# Nanobody substitutions against a bacterial YcfA-like protein

The target, a bacterial YcfA-like protein: MPKAMELRKVIKRLKRYGIIYKRDKGRHPKFYDPEIKKSYPVKSHGKKTMVLPYALNDMIDKFELPADVFETV

The starting nanobody, numbered sequentially along its chain: QVQLQESGGGLVQAGGSLRLSCTTSGFTSGIVVLSWFRQAPGEEREFVGRIAVAVGKIRYADSVKGRFTISRDNAKNTFYLQMNSLKTEDTAVYYCAARTFAGTDLYWGQGTQVTVSS

Folding the sequences together gives this model.
Amino acid sequence: MPKAMELRKVIKRLKRYGIIYKRDKGRHPKFYDPEIKKSYPVKSHGKKTMVLPYALNDMIDKFELPADVFETV
Amino acid sequence: QVQLQESGGGLVQAGGSLRLSCTTSGFTSGIVVLSWFRQAPGEEREFVGRIAVAVGKIRYADSVKGRFTISRDNAKNTFYLQMNSLKTEDTAVYYCAARTFAGTDLYWGQGTQVTVSS
Repeated sequence: MPKAMELRKVIKRLKRYGIIYKRDKGRHPKFYDPEIKKSYPVKSHGKKTMVLPYALNDMIDKFELPADVFETV
Repeated sequence: QVQLQESGGGLVQAGGSLRLSCTTSGFTSGIVVLSWFRQAPGEEREFVGRIAVAVGKIRYADSVKGRFTISRDNAKNTFYLQMNSLKTEDTAVYYCAARTFAGTDLYWGQGTQVTVSS
């Protein structure tokens, strides 16, 4: 199970897999894969929001990512 | 300034094979994903497959999985779509599209026609 990770690092990791972090006006931010049309909403509480392990695992499943996508190299 | 050019389309009988090429140029920021889409007349554009360029992960739509293969040649700035066991329902205009690290929008090629006859 991945450890909690700062949102800004999650954004950078997922971008390499073609997953976009977006915020539409007046809506919650989300991670979005435009080619398979799947999304995962996230909350941002400012500069160093932590994405919890539960959410990281949900995104691995949702976006069919490698199990080790969030592991430190 | 950026360009994508598809080639290799044509007429092929069902059960046959065809290889499409997508030559890229002018992408100074680097390509994050290179995708293939197709559009049949009167249909919405349909995802076919993609490669996440930096990590090499390839994904296919279920309708083509096991029949189509994406590959690349870095020396030629070219990506390929090998289409085997073609069916009449594969008839469409095929597009390559790229997304860069600099933005969220796709850059599209002009498309190449693939026609599969029975």

All structures and binding changes here were computed from predicted interfaces, not measured.

## Round 1: R59T/T104V

R59T/T104V was a probable improvement in predicted binding. In CDR2, Arg59 had rested against target Ile36, which the shorter Thr59 only grazed. In CDR3, Val104 kept threonine's contact with target Ile20 and added Pro34, while binder Phe101 lost its backbone hydrogen bond to target Lys15. This round alone could not apportion the credit, and the double variant became the parent.

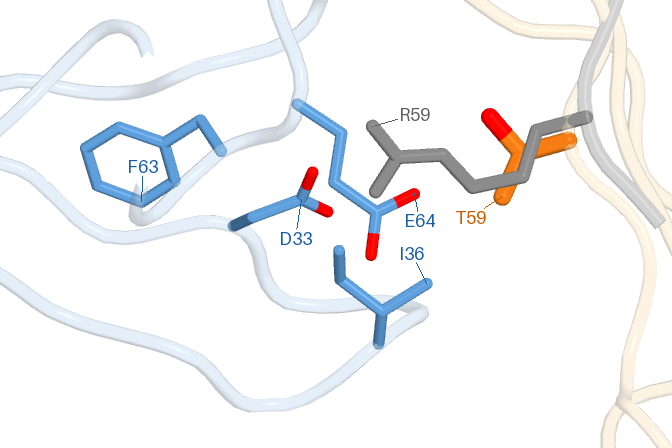
R59T near target Asp33, Ile36, Phe63 and Glu64, with the old side chain gray, the new one orange and target residues blue. The close-ups each come from a single predicted structure, whose polar contacts are dashed; the text counts only contacts that most of the models share.

## Round 2: T59R

Under T59R, interaction with the target was predicted to be strongly disfavoured. Thr59 had brushed target Ile36, whereas the arginine variant could not be placed reliably. Since Val104 was still present, the previous gain probably came from position 59. The parent stayed.

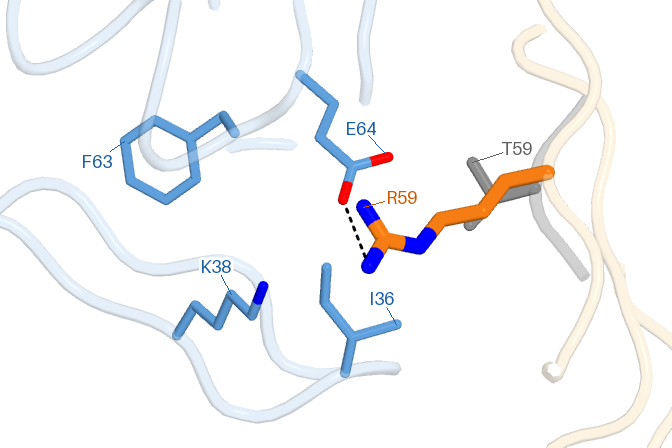
T59R beside target Ile36, Lys38, Phe63 and Glu64.

## Round 3: R50H

Modelled engagement of the target intensified with R50H. In CDR2, Arg50 had formed salt bridges with target Asp33 and Glu35. His50 gave up both but still lay against Glu35, which framework Phe37 of the binder now touched too. A compact ring may have let this target loop settle closer, outweighing the lost charge pairs. R50H was carried forward.

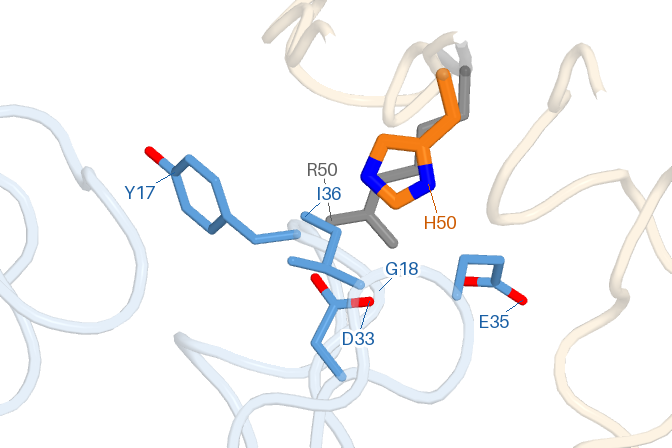
R50H among target Tyr17, Asp33, Glu35 and Ile36.

## Round 4: A52N

Given A52N, the variant was expected to bind far less well than the parent. The methyl group of CDR2 Ala52 had sat against target Tyr17, and with asparagine no dependable binding geometry emerged. A larger, polar amide probably fitted poorly beside that ring, and alanine stayed.

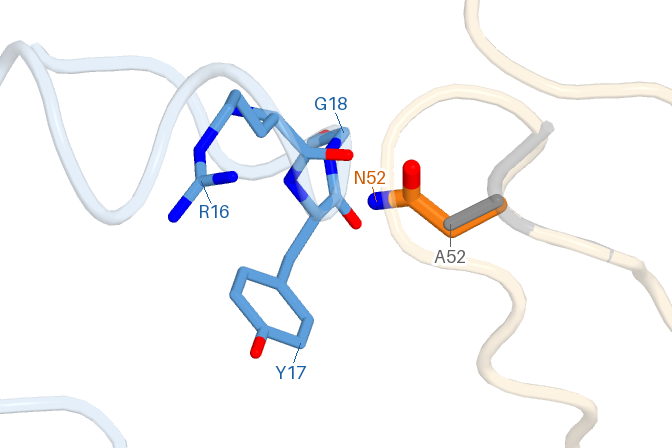
A52N laid onto the parent's pose, near target Arg16, Tyr17 and Gly18.

## Round 5: A52Y

A52Y was a probable large impairment in predicted binding. It put a bulky aromatic ring where alanine had met target Tyr17, and the complex could no longer be modelled with confidence. Tyrosines can stack, but there was presumably no room here. It was dropped.

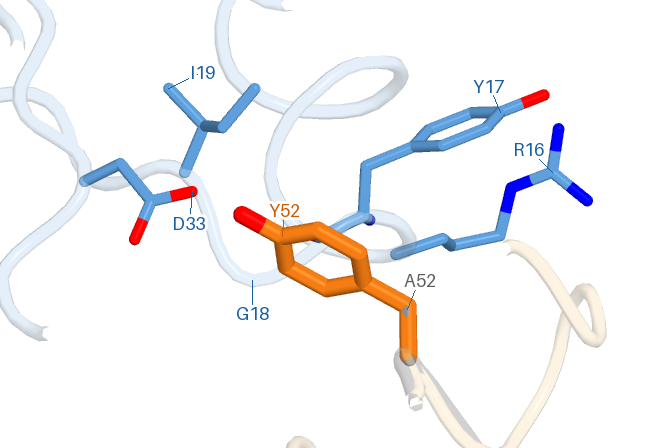
A52Y overlaid on the parent's pose, with target Arg16, Tyr17, Ile19 and Asp33.

## Round 6: F101Q

Under F101Q, predicted interaction with the target was essentially unaffected. CDR3 Phe101 had leaned on target Lys15, and glutamine hydrogen-bonded to it instead. Binder His50 gained a hydrogen bond to target Glu35, while binder Val104 lost touch with target Ile20. These changes apparently cancelled, and the parent kept Phe101.

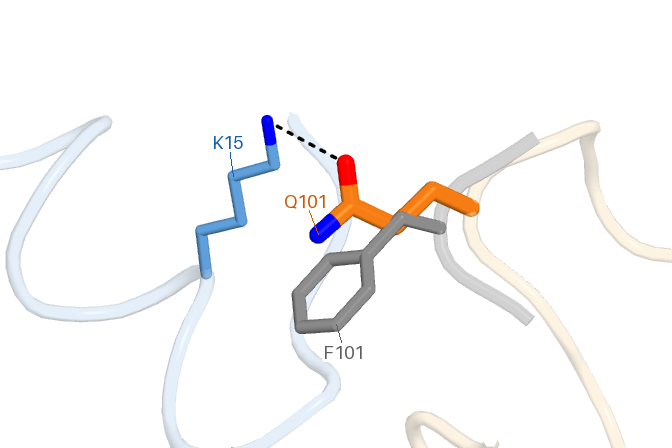
F101Q next to target Lys15.

## Round 7: V55E/K57M

Computed engagement waned sharply with V55E/K57M, which yielded no trustworthy complex. In CDR2, Val55 had touched target Arg16 and Tyr17, while Lys57 had touched target Tyr17 and Glu64 and hydrogen-bonded to the latter's backbone. Adding charge at a packing site or removing the lysine's amine could each have been responsible. Neither substitution was kept.

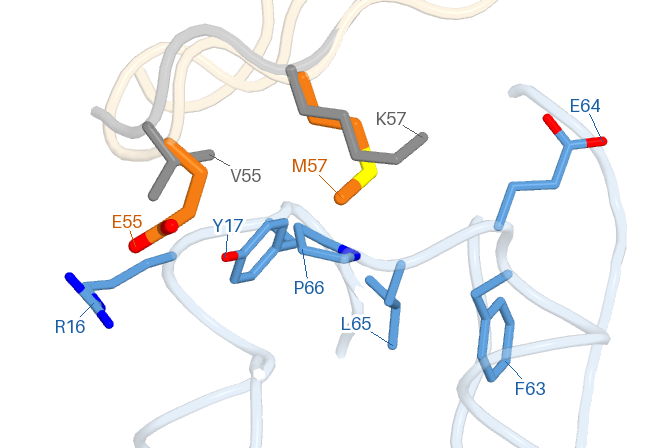
V55E/K57M laid onto the parent's pose, near target Arg16, Tyr17, Glu64 and Leu65.

## Round 8: V32N

With V32N, the variant was expected to surpass the parent in binding. CDR1 Val32 had only skimmed target Lys15 and Gly18, whereas Asn32 hydrogen-bonded to the Lys15 backbone. Binder Phe101 regained its backbone hydrogen bond to that lysine, and target Glu35 gained a hydrogen bond from binder His50 and packing from binder Arg99. The amide seemed to suit an exposed stretch of backbone whose polar groups valine could not satisfy. This variant became the parent.

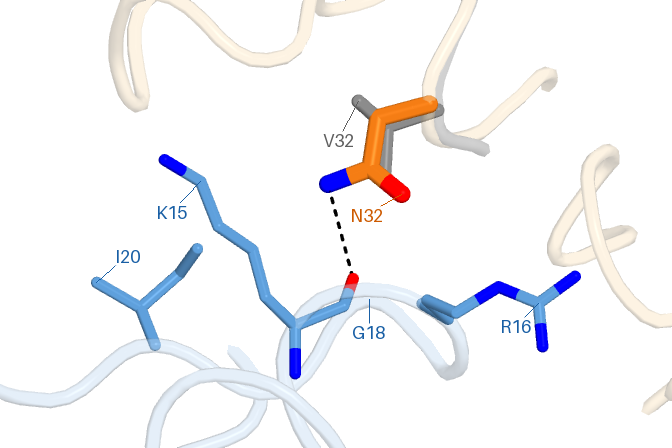
V32N beside target Lys15, Arg16, Gly18 and Ile20.

## Round 9: K57D

K57D registered as a probable severe impairment of modelled binding. Lys57 had stretched along target Tyr17 and Leu65, but the aspartate variant found no convincing placement. Aspartate lacks lysine's long aliphatic stem and may also have been repelled by target Glu64. Lysine stayed.

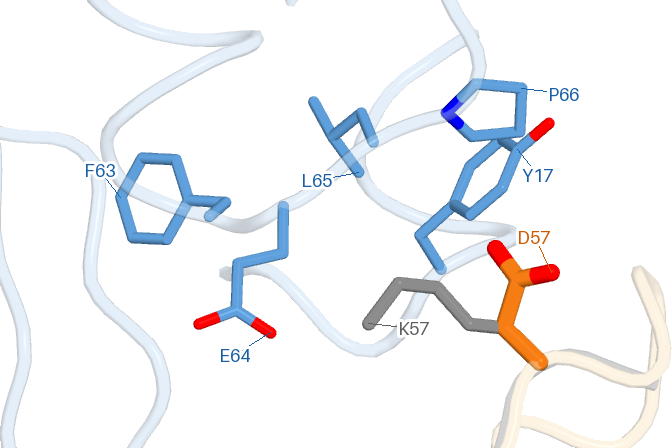
K57D superimposed on the parent's pose, with target Tyr17, Glu64 and Leu65.

## Round 10: T59R

Under T59R, now alongside His50 and Asn32, predicted interaction was heavily disfavoured. Arginine kept threonine's contact with target Ile36 and added salt bridges to Asp33 and Glu64, plus a hydrogen bond to the Phe63 backbone. However, binder His50 lost its hydrogen bond to target Glu35 and its contact with Ile36, and binder Phe101 lost its backbone bond to target Lys15. Accommodating the long side chain may have cost more than the new pairs returned, and Thr59 remained.

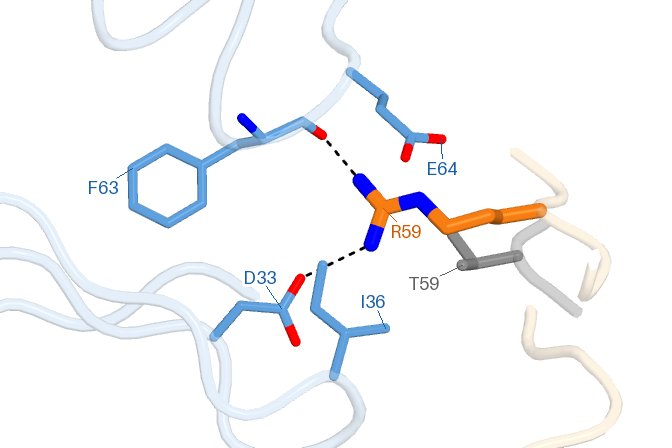
T59R with target Asp33, Ile36, Phe63 and Glu64.

## Round 11: R99Y

Predicted engagement fell steeply with R99Y. CDR3 Arg99 had lain across target Gly18, Pro34 and Glu35, hydrogen-bonding to the Gly18 backbone and forming a salt bridge with Glu35. The tyrosine variant had no reliable bound arrangement, plausibly because a rigid, neutral ring could not link both target loops that way. Arg99 was retained.

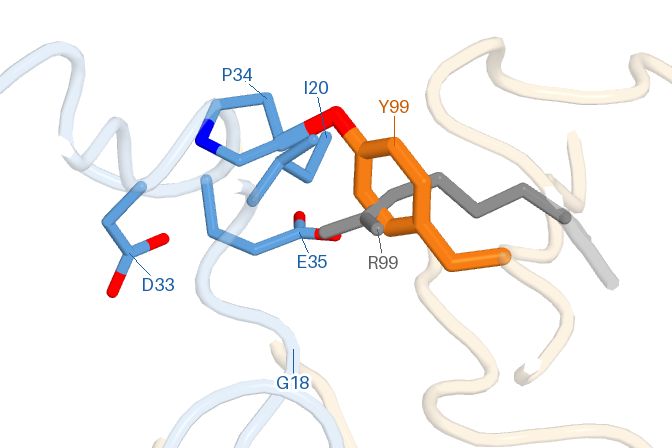
R99Y among target Gly18, Ile20, Pro34 and Glu35.

## Round 12: F101W

Given F101W, the variant was expected to roughly equal the parent in binding. Tryptophan preserved both the backbone hydrogen bond and the packing with target Lys15, and also reached Arg16. The extra surface brought no clear benefit, suggesting a tolerant position. The parent was unchanged.

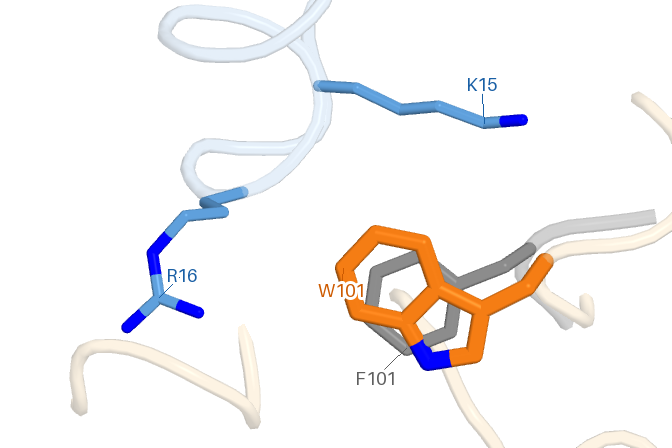
F101W beside target Lys15 and Arg16.

## Round 13: A52I

A52I was a probable major setback for computed binding. Isoleucine still touched target Tyr17, but binder His50 lost its hydrogen bond and packing with target Glu35, and binder Val55 lost contact with target Arg16. The branched side chain probably wedged CDR2 away, suggesting that even nonpolar bulk was unwelcome. It was discarded.

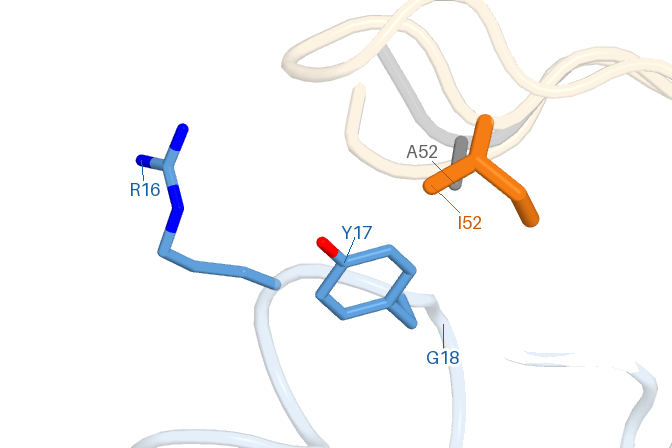
A52I near target Arg16, Tyr17 and Gly18.

## Round 14: H50R/T59R

Under H50R/T59R, modelled interaction was strongly disfavoured. Arg50 traded histidine's hydrogen bond to target Glu35 and packing against Glu35 and Ile36 for salt bridges with Asp33 and Glu35 and a bond to the Tyr17 backbone. Arg59 kept the contact with target Ile36, paired with Glu64 and bonded to the Phe63 backbone, but came close to the positive Lys38. Crowding and repulsion may have outweighed the salt bridges, and the parent stood.

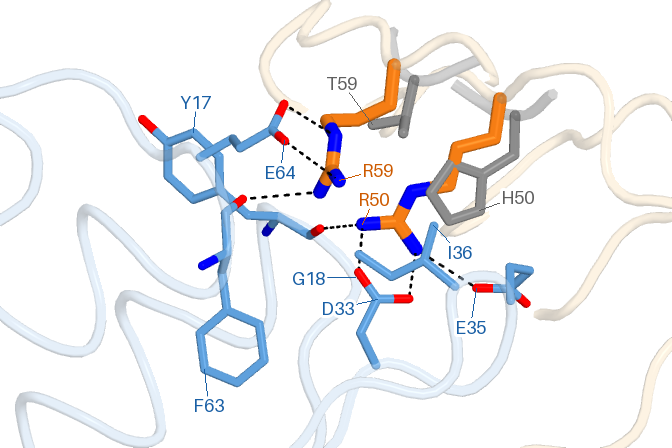
H50R/T59R with target Tyr17, Asp33, Glu35, Ile36, Phe63 and Glu64.

## Round 15: N32L

Predicted engagement waned with N32L. Leucine settled against target Arg16 and Gly18 but could not supply asparagine's hydrogen bond to the Lys15 backbone. Packing was also lost between binder Arg99 and target Glu35, and between binder Phe101 and target Lys15. A polar link appeared to be worth more here than hydrophobic contact, and Asn32 stayed.

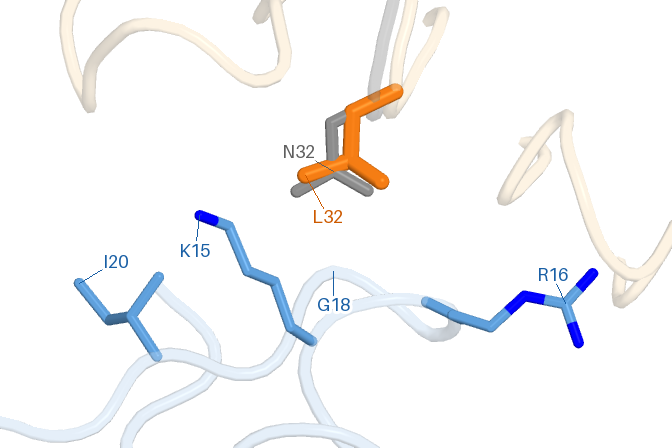
N32L beside target Lys15, Arg16 and Gly18.

## Round 16: S35N

With S35N, the variant was expected to bind about as well as the parent. Binder Ser35, in CDR1, had only just reached target Glu35. Asparagine made fuller contact but added no hydrogen bond, which may be why little changed. Serine was kept.

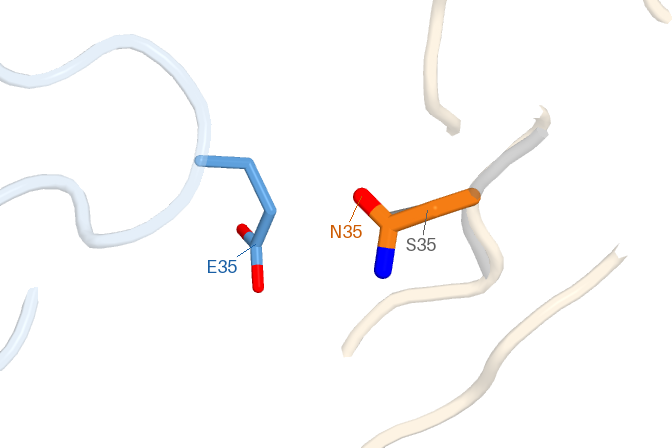
Binder S35N next to target Glu35.

## Round 17: N32L/A52L

N32L/A52L was a probable heavy loss in predicted binding, leaving no credible model of the complex. Asn32 had bonded to the backbone of target Lys15, and Ala52 had fitted against target Tyr17. N32L alone had cost less, so bulk at position 52 likely added to the damage, although A52L was never tested separately. Both were dropped.

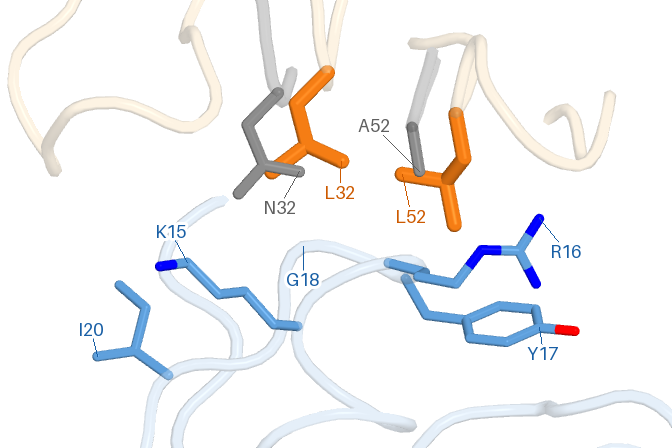
N32L/A52L near target Lys15, Arg16, Tyr17 and Gly18.

## Round 18: S35R

Under S35R, interaction was predicted to be greatly disfavoured. Serine had made glancing contact with target Glu35, and despite offering the opposite charge, the arginine variant could not be positioned with any certainty. The space probably accommodated serine or asparagine but nothing so long. The parent was retained.

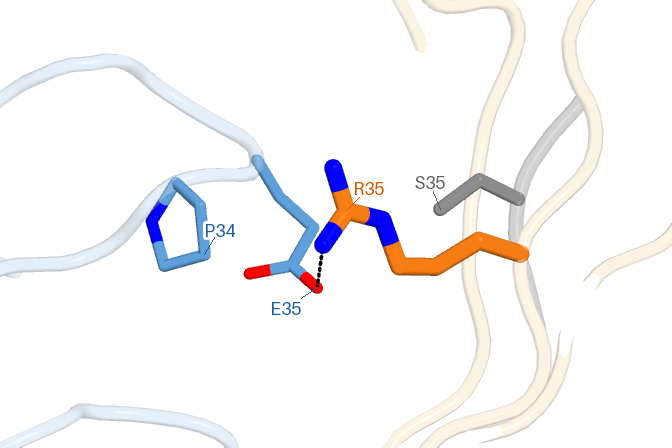
Binder S35R beside target Pro34 and Glu35.

## The resulting design and what the target wants

The best design carried V32N/R50H/R59T/T104V and was predicted to bind far better than the start, with moderate confidence in its modelled interface.

Its sequence: QVQLQESGGGLVQAGGSLRLSCTTSGFTSGINVLSWFRQAPGEEREFVGHIAVAVGKITYADSVKGRFTISRDNAKNTFYLQMNSLKTEDTAVYYCAARTFAGVDLYWGQGTQVTVSS

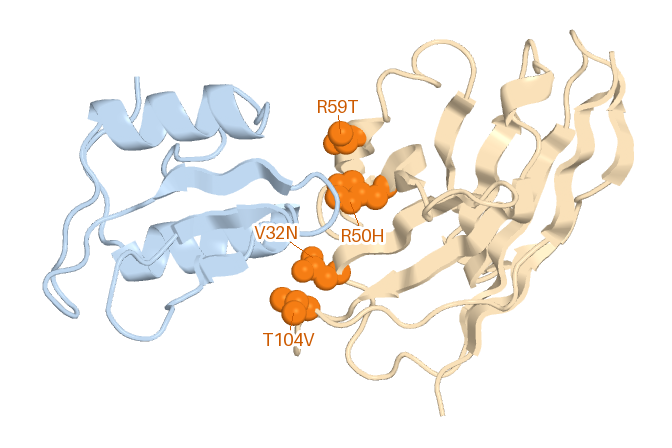
The whole final complex, with the target pale blue, the binder pale orange and side chains that differ from the start as orange spheres.

The predictions favoured a binder that held both the target's Lys15 to Gly18 stretch and its Pro34 to Ile36 loop. On the binder, that meant Arg99 spanning the two, a hydrogen-bonding Asn32 at the first, and compact His50 and Thr59 at the second. Against target Tyr17 they favoured a very small residue, Ala52, and the long, positive Lys57. Binder Val55 and Val104 supplied nonpolar contacts whose individual value was not established, while position 101 accepted phenylalanine, glutamine or tryptophan.

The predictions argued against bulk at binder position 52, aspartate at 57, tyrosine at 99 and hydrophobic residues at 32. They also disfavoured arginine at 35, 50 and 59, where fit appeared to matter more than matching the target's nearby negative charges.